# Swapping side chains on a nanobody against Deinococcus acyl-CoA-binding protein

The target was acyl-CoA-binding protein from Deinococcus: MTPFEQAQLDVKTLTRKPGVPELLQLYALYKQGSLGDVQGDRPRGFDLAGGAKFDAWAALSGTPPEQAQEEYVALVMKLRAAELSVMD

The starting nanobody, numbered sequentially, was: QVQLQESGGGLVQAGGSLRLSCAASGSIFNIYDTDWDRQAPGKQRELVATIMLFDFTLYADSVKGRFTISRDNAKNTVYLQMNSLKPEDTAVYYCNADASLRGQPGRQYWGQGTQVTVSS

This is the structural model for those sequences.
């Protein structure tokens, strides 16, 4: 199991929901790490929330997939560490 | 391979309800996000609803308050509950998901679509 695969499982063990910015960043890093640059056009007919996923992924355009995978792993580790600190 | 199969479409009168299902099958390591899109004849496909990690959900303004996306992870199935249906909701509804097999990069998978027709 790769670190990227392990992090995909580990993120689900968080007991507190990450905030919306972290959820969008996790999504974007996952997509960039899996598929590379965003494909297609920004969704039409959407409000701000519907475009947020596209925009988050588009912001990572040009990031090599392997780097995005490493950043995904790092973000999951950071969120897990922050959860342990809050328990104090 | 991963396969997505939509079901639950049909003909319904305005004001009625339908529940769509998107069942994922195959040797699945992980499903990340699942989306419902729709496409009416002569129009571009549009994102209707998405369900993300921790069941965080987003909706198009045109369906907010009327549609609810949900997930049953034990069945690898995502649902779209559609209430207060309007004729403008008439479209083919597609599910798509980001899923992976063990040891392989994630991919986007699409179902073949299910027709929803709302009569006035």
């Amino acid at each position: 199991m790769t670190p990227f695969e392990q992090a995909q499982l580990d993120v689900k063990t968080l007991t507190r929901k990450p905030g919306v910015p972290e959820l969008l960043q996790l999504y974007a890093l996952y997509k960039q790490g899996s598929l590379g640059d965003v494909q297609g056009d920004r969704p039409r007919g959407f409000d701000l929330a519907g475009g947020a996923k596209f925009d988050a992924w588009a912001a990572l355009s040009g990031t090599p997939p392997e780097q995005a995978q490493e950043e995904y792993v790092a973000l999951v580790m950071k969120l897990r560490a922050a959860e342990l600190s809050v328990m104090d | 391979q991963v396969q997505l199969q939509e079901s639950g479409g049909g003909l319904v009168q305005a004001g009625g309800s339908l529940r769509l299902s998107c069942a994922a099958s195959g040797s699945i390591f992980n499903i990340y996000d699942t989306d419902w899109d729709r496409q009416a004849p002569g129009k571009q496909r549009e994102l209707v609803a998405t369900i993300m990690l921790f069941d965080f959900t987003l909706y198009a303004d045109s369906v907010k308050g009327r549609f609810t996306i949900s997930r049953d992870n034990a069945k690898n199935t995502v649902y779209l509950q559609m209430n207060s249906l309007k004729p403008e909701d008439t479209a083919v509804y597609y599910c798509n998901a980001d899923a992976s097999l063990r040891g392989q990069p994630g991919r986007q998978y699409w179902g073949q679509g299910t027709q929803v027709t709302v009569s006035s």

All structures and binding changes here were computed, and none was checked by measurement.

## CDR1 and the target's tyrosines

The first mutant, N30->F in CDR1, ranked level with the starting design, which remained the incumbent. Asparagine had hydrogen-bonded to the target's Q8 and K12, whereas phenylalanine rested against both and against target Y30. Added packing may have offset the lost bonds.

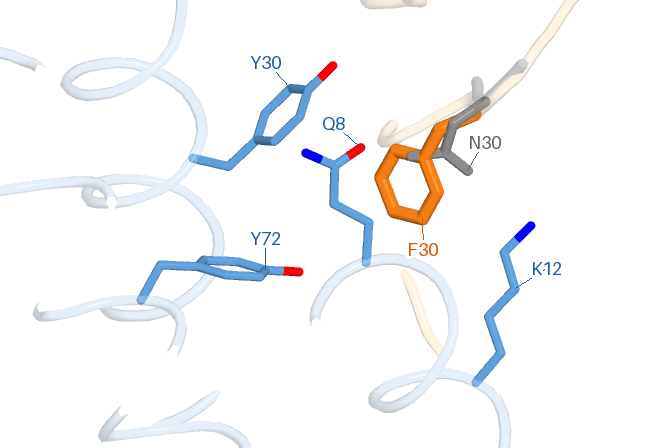
N30->F beside target Q8, K12, Y30 and Y72, with the old side chain gray, the new one orange and target residues blue. These views use one predicted model apiece and draw its polar contacts as dashes; the text follows the consensus of the predictions, so the two can differ.

Y32->E, also in CDR1, was predicted to bind better and became the incumbent. Tyrosine had lain among target Y27, Y30 and Y72, hydrogen-bonding to Y72 and the L26 backbone. Glutamate kept the Y30 contact and a bond to Y72, while the binder's F29 and N30 settled against target Q8. A slimmer side chain may have let the loop seat more comfortably.

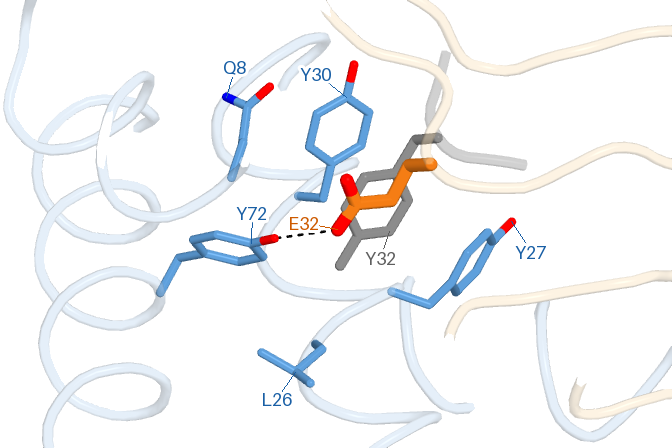
Y32->E with target L26, Y27, Y30 and Y72.

F29->Y + N30->Y + G103->L was computed to be unfavorable. In CDR1, position 29 let go of target M1, E5, Q8 and L9, and position 30 lost its hydrogen bonds, merely leaning on K12. In CDR3, the backbone bond from 103 to target E5 vanished. Any of these losses could have mattered.

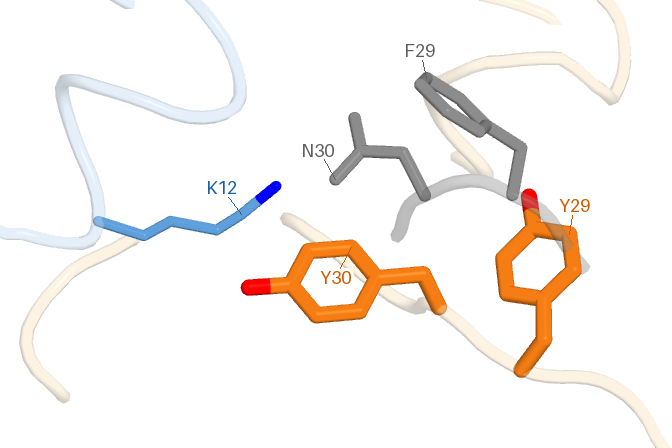
F29->Y + N30->Y near target K12, with the old binder overlaid on the new pose.

E32->L + M52->F + Y59->V ranked worse than the incumbent. Leucine touched target Y27 and Y30 but could not hydrogen-bond to Y72. In CDR2, F52 gained target L23 and L26 but left K53, and V59 lost a faint contact with D47. The extra hydrophobic contact apparently did not cover the losses.

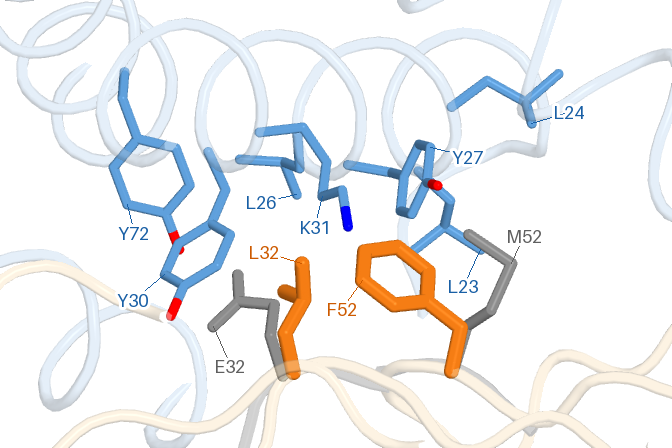
M52->F + E32->L among target L23, L26, Y27, Y30 and Y72.

## CDR3 and the surface around target K31

D33->A + D98->L + P105->L was predicted to strengthen binding, and all three swaps were carried forward. The aspartates, in CDR1 and CDR3, gave up salt bridges to target K53 and K31 respectively. A33 still touched Y27, while L98 spread across Y27, Y30 and K31. Where proline had only grazed target S34, L105 lay against both S34 and F4, and the neighboring G106 gained a backbone bond to S34.

Aromatic rings and a lysine's carbon chain make good partners for leucine, so nonpolar packing plausibly outweighed the lost charge pairs. No swap could be credited individually.

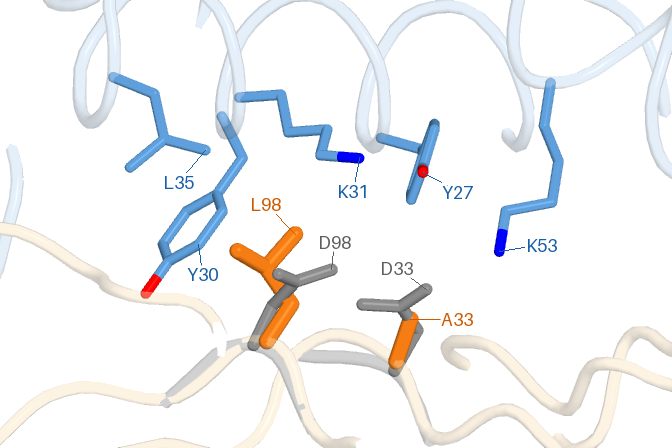
D98->L + D33->A with target Y27, Y30, K31 and K53.

L53->I + L98->Y + G106->T was predicted to bind far worse. In CDR2, I53 kept target V11 and added L23. T106 replaced glycine's backbone bond with hydrogen bonds to target Y30 and S34. Y98, however, left the Y27 and Y30 rings for K31 and L35, perhaps being too large for leucine's niche.

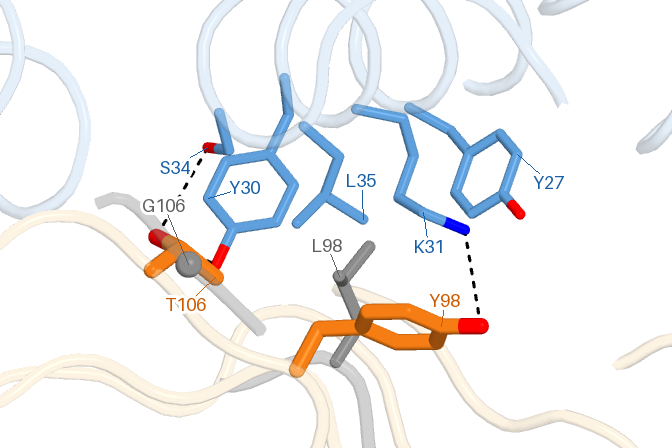
L98->Y + G106->T near target Y27, Y30, K31, S34 and L35.

T50->I + L58->Q + L98->Y was far inferior by the score. In CDR2, I50 lacked threonine's hydroxyl for bonding to target K53, while Q58 stayed against A49. Y98 again abandoned the target's tyrosines, this time hydrogen-bonding to K31. The repeat cast suspicion on Y98, though it was never tried alone.

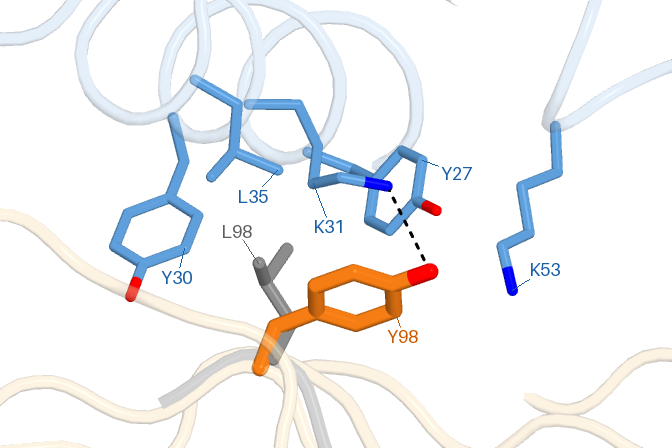
L98->Y with target Y27, Y30, K31 and L35.

E32->D + G106->S was computed to be strongly unfavorable. Aspartate, one carbon shorter than glutamate, kept target Y30 but no longer reached Y72. S106 bonded to Y30 in place of glycine's backbone bond to S34, and the binder's L98 slipped off target Y27. Preserving the charge at 32 was not enough in this combination.

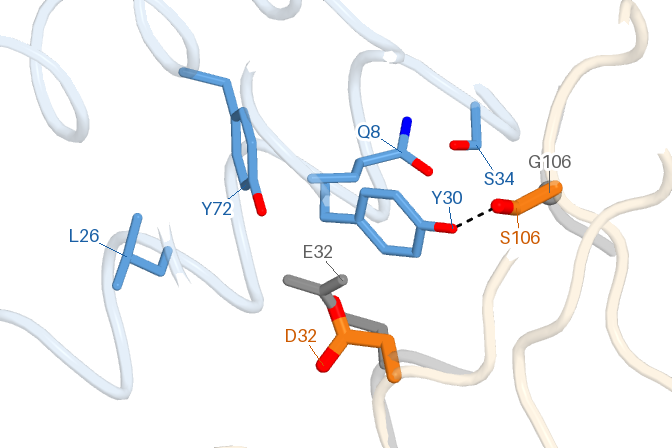
E32->D + G106->S near target Y30, S34 and Y72.

## CDR2 and the target's hydrophobic patch

F56->I + L58->K + S100->T was predicted to weaken binding sharply. Phenylalanine had covered target V20, L23 and L24, whereas isoleucine reached only L23. K58 kept A49 but brought a positive charge near target K53. In CDR3, T100 turned glancing contacts with target Q8 and Y30 into hydrogen bonds. Uncovering the hydrophobic patch was one likely cost.

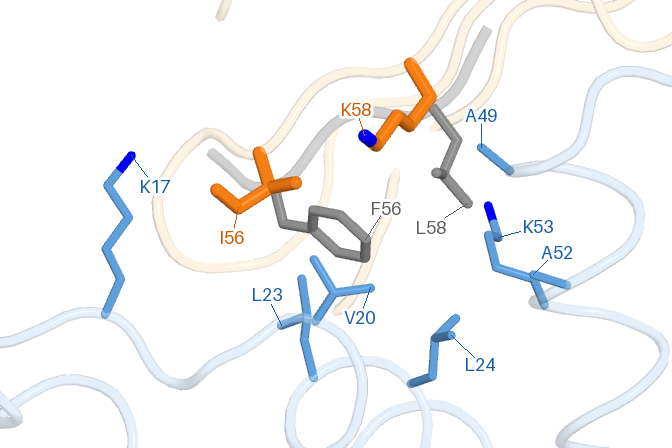
F56->I + L58->K with target V20, L23, L24, A49 and K53.

F56->Q + L58->F tied with the incumbent in the ranking and was not kept. Q56 also gave up target V20 and L24, retaining L23 and hydrogen-bonding to K17. This time F58 extended from A49 to cover both vacated residues, suggesting that either position could supply the ring for this patch.

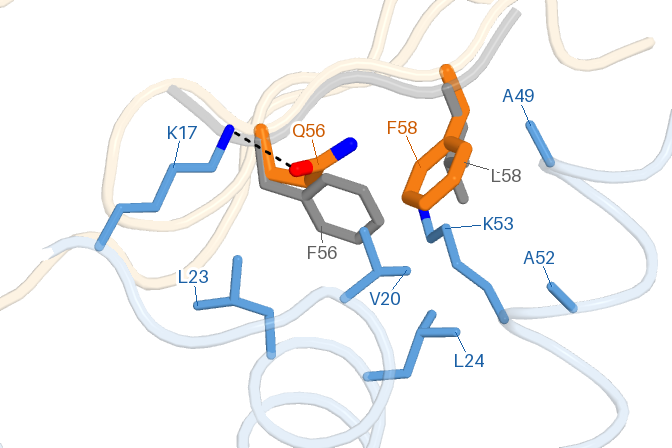
F56->Q + L58->F with target K17, V20, L23, L24 and A49.

## The flanks of CDR3

E32->Y + Q104->S + L105->R was inferior by the score. The restored tyrosine bonded to the backbone of target L26 and Y27 instead of to Y72, and the binder's A33 lost Y27. Position 104 still only brushed target E5. R105 gained target P65 and a salt bridge to E66 but left F4, perhaps a poor exchange for an aromatic partner.

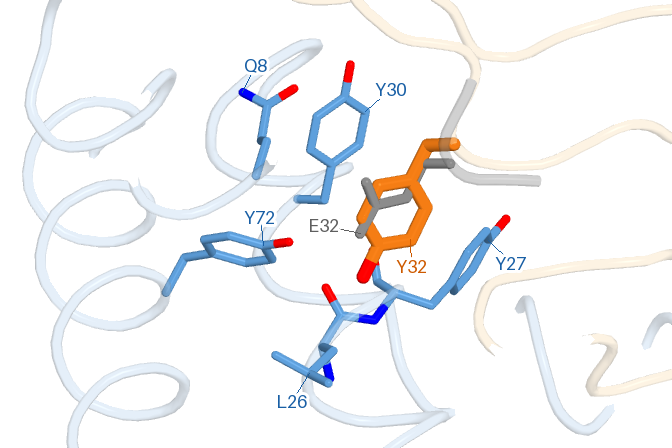
E32->Y among target L26, Y27, Y30 and Y72.

T34->S + Q108->D ranked better and became the incumbent. The binder's position 34, in CDR1, had no lasting target contact in either form. In CDR3, glutamine had only grazed target K31, while aspartate formed a salt bridge with it. That lysine now had both leucine packing and a charge partner, the likeliest source of the gain, although an indirect effect of serine remained possible.

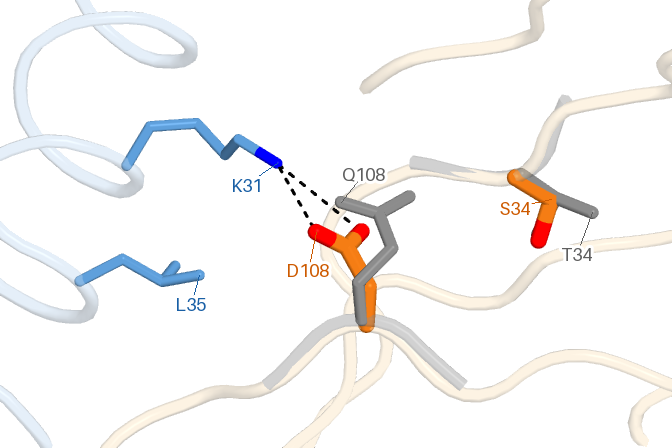
Q108->D + T34->S with target K31 and L35.

L101->P in CDR3 left predicted binding essentially unchanged and was not adopted. Leucine had hardly met target E5, and proline stayed clear of the target. The binder's G103 lost its backbone bond to E5 while S100 gained bonds to target Y30, possibly an even trade.

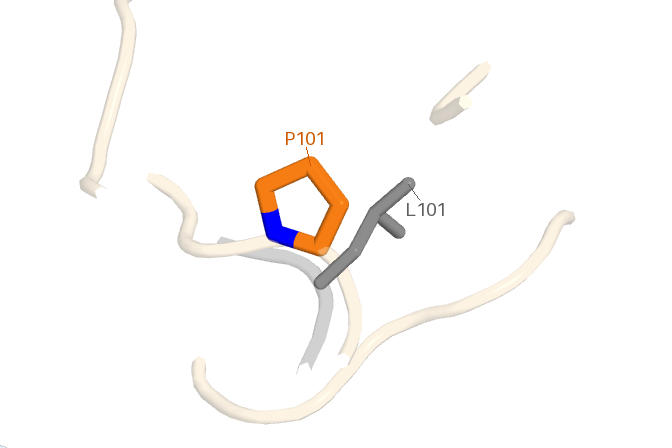
L101->P, with no target residue near enough to draw.

L53->F + L101->H was predicted to bind much worse. H101 made no persistent contact, but F53 moved from target V11 to L26, Y27 and Y30. Meanwhile the binder's F29 lost target M1 and E5, and N30 lost its bond to Q8. The larger ring may have displaced CDR1.

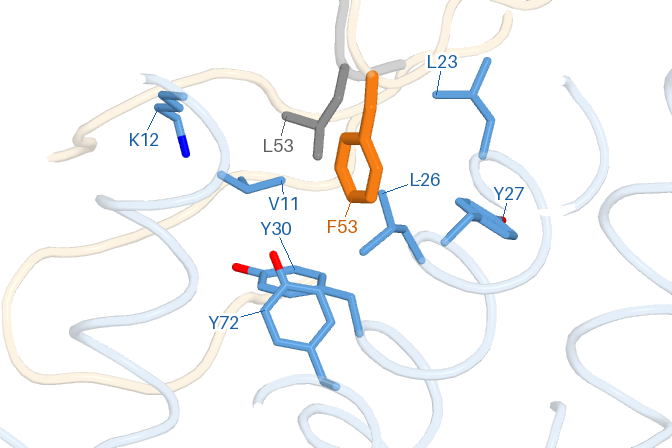
L53->F among target V11, L26, Y27 and Y30.

F29->Y + L105->E + D108->G ranked far worse. Y29 only skimmed target E5 and L9, where phenylalanine had sat firmly, and it lost M1. E105 exchanged target F4 and S34 for a hydrogen bond to Q69, and G108 could not form the K31 salt bridge. Three contact sites suffered together, so the blame could not be divided.

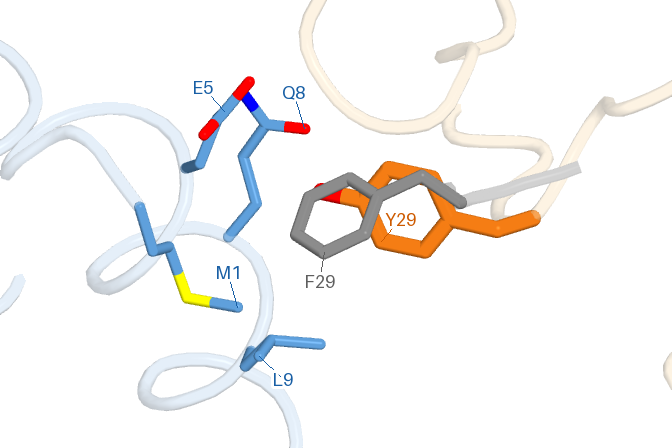
F29->Y beside target M1, E5, Q8 and L9.

D108->Y alone was predicted to weaken binding. Tyrosine hydrogen-bonded to target K31 and lay against K31 and L35, but the salt bridge was gone and the binder's L98 lost target Y27. This supported the inference that a compact negative charge suited position 108.

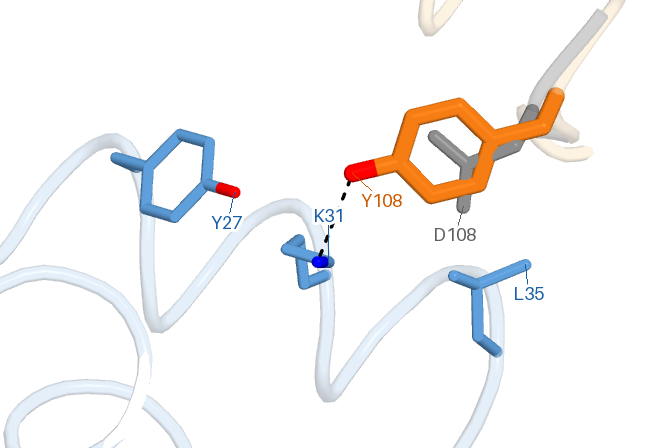
D108->Y with target Y27, K31 and L35.

## CDR1 alongside CDR3

F29->S + Q104->R + R107->Q was computed to be unfavorable. Serine lost the ring's contacts with target M1, E5 and L9. R104 formed no salt bridge with E5, and Q107 just brushed target L35 where arginine had made no regular contact. The missing phenylalanine was the most visible explanation.

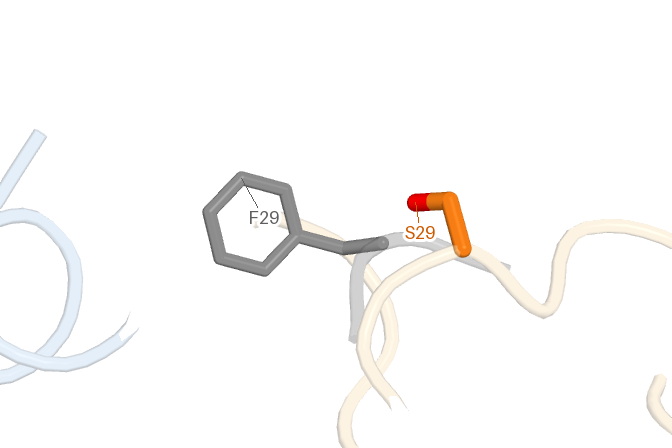
F29->S, with the old binder overlaid on the new pose and no target residue close enough to draw.

A33->Y + D108->W was far inferior by the score. Alanine had fitted against target Y27 and aspartate had paired with K31, but the mutant could not be placed reliably on the target. Crowding by two large rings was conceivable, though there were no trustworthy contacts to show it.

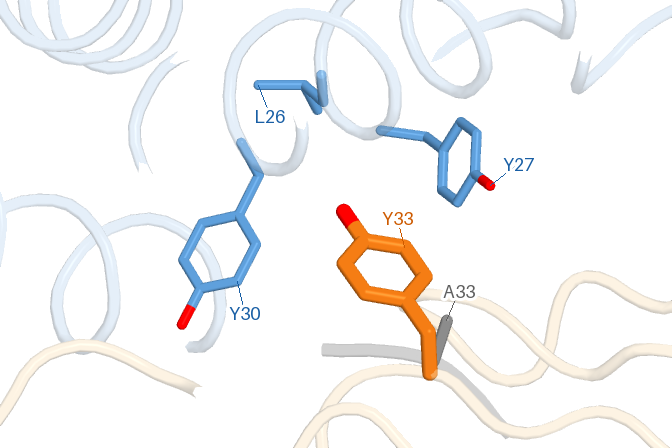
A33->Y near target L26, Y27 and Y30, in an uncertain pose.

E32->Y on its own was predicted to bind worse. Tyrosine touched target Y27, Y30 and Y72 and bonded to the L26 backbone, but lost the hydrogen bond to Y72. The binder's N30, A33 and M52 also lost packing against target Q8, Y27 and L24, respectively. As in the earlier comparison, the ring seemed to cost its neighbors contact.

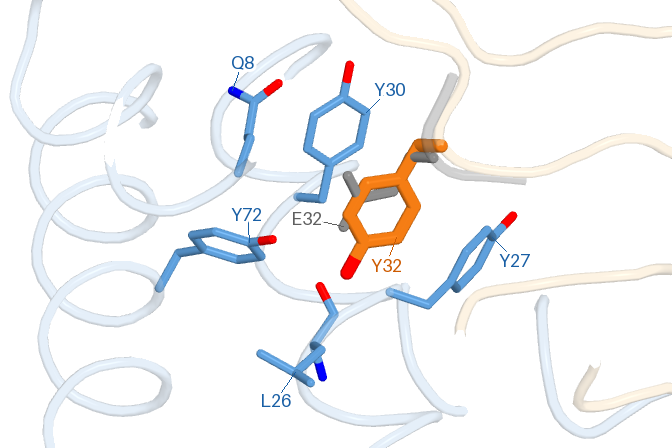
E32->Y with target Q8, L26, Y27, Y30 and Y72.

## The whole interface

The best design carried Y32->E + D33->A + T34->S + D98->L + P105->L + Q108->D. It was predicted to bind far better than the start, with a confidently modelled interface.

Its sequence was: QVQLQESGGGLVQAGGSLRLSCAASGSIFNIEASDWDRQAPGKQRELVATIMLFDFTLYADSVKGRFTISRDNAKNTVYLQMNSLKPEDTAVYYCNALASLRGQLGRDYWGQGTQVTVSS

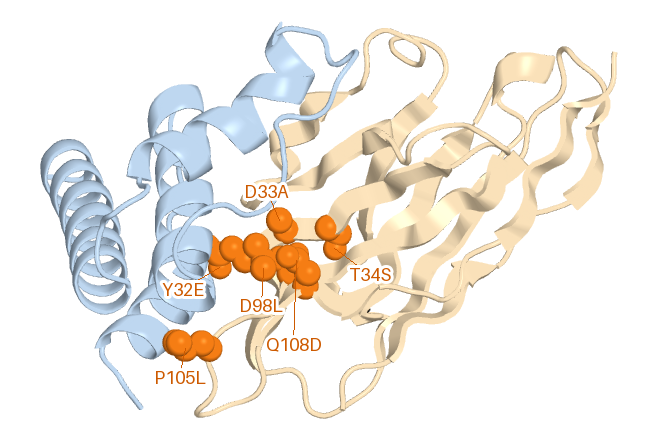
The final complex, with the target pale blue, the binder pale orange and side chains that differ from the start as orange spheres.

In CDR1, the predictions favored glutamate at 32, long enough to bond to target Y72 and slimmer than tyrosine. The best design also kept F29 against the target's first helix, N30 as a polar partner for Q8 and K12, and a small A33 against Y27.

In CDR2, they favored hydrophobic cover: L53 on target V11, and a phenylalanine at 56 or 58 over V20 and L24. F54, never varied, lay across target V11, L14, K17 and P18, while the binder's D35, T50 and M52 engaged target K53.

In CDR3, they favored leucine at 98 across target Y27, Y30 and K31, leucine at 105 against F4, glycine at 106 bonding through its backbone to S34, and aspartate at 108 paired with K31.

The clearest swaps to avoid, each computed to be unfavorable alone, were tyrosine at 32 and at 108. Large rings at 33, 53 or 98, charges at 105 and replacements for F29 appeared only in combinations that ranked worse, making those warnings less certain. New hydrogen bonds repeatedly failed to lift the ranking when existing packing was lost.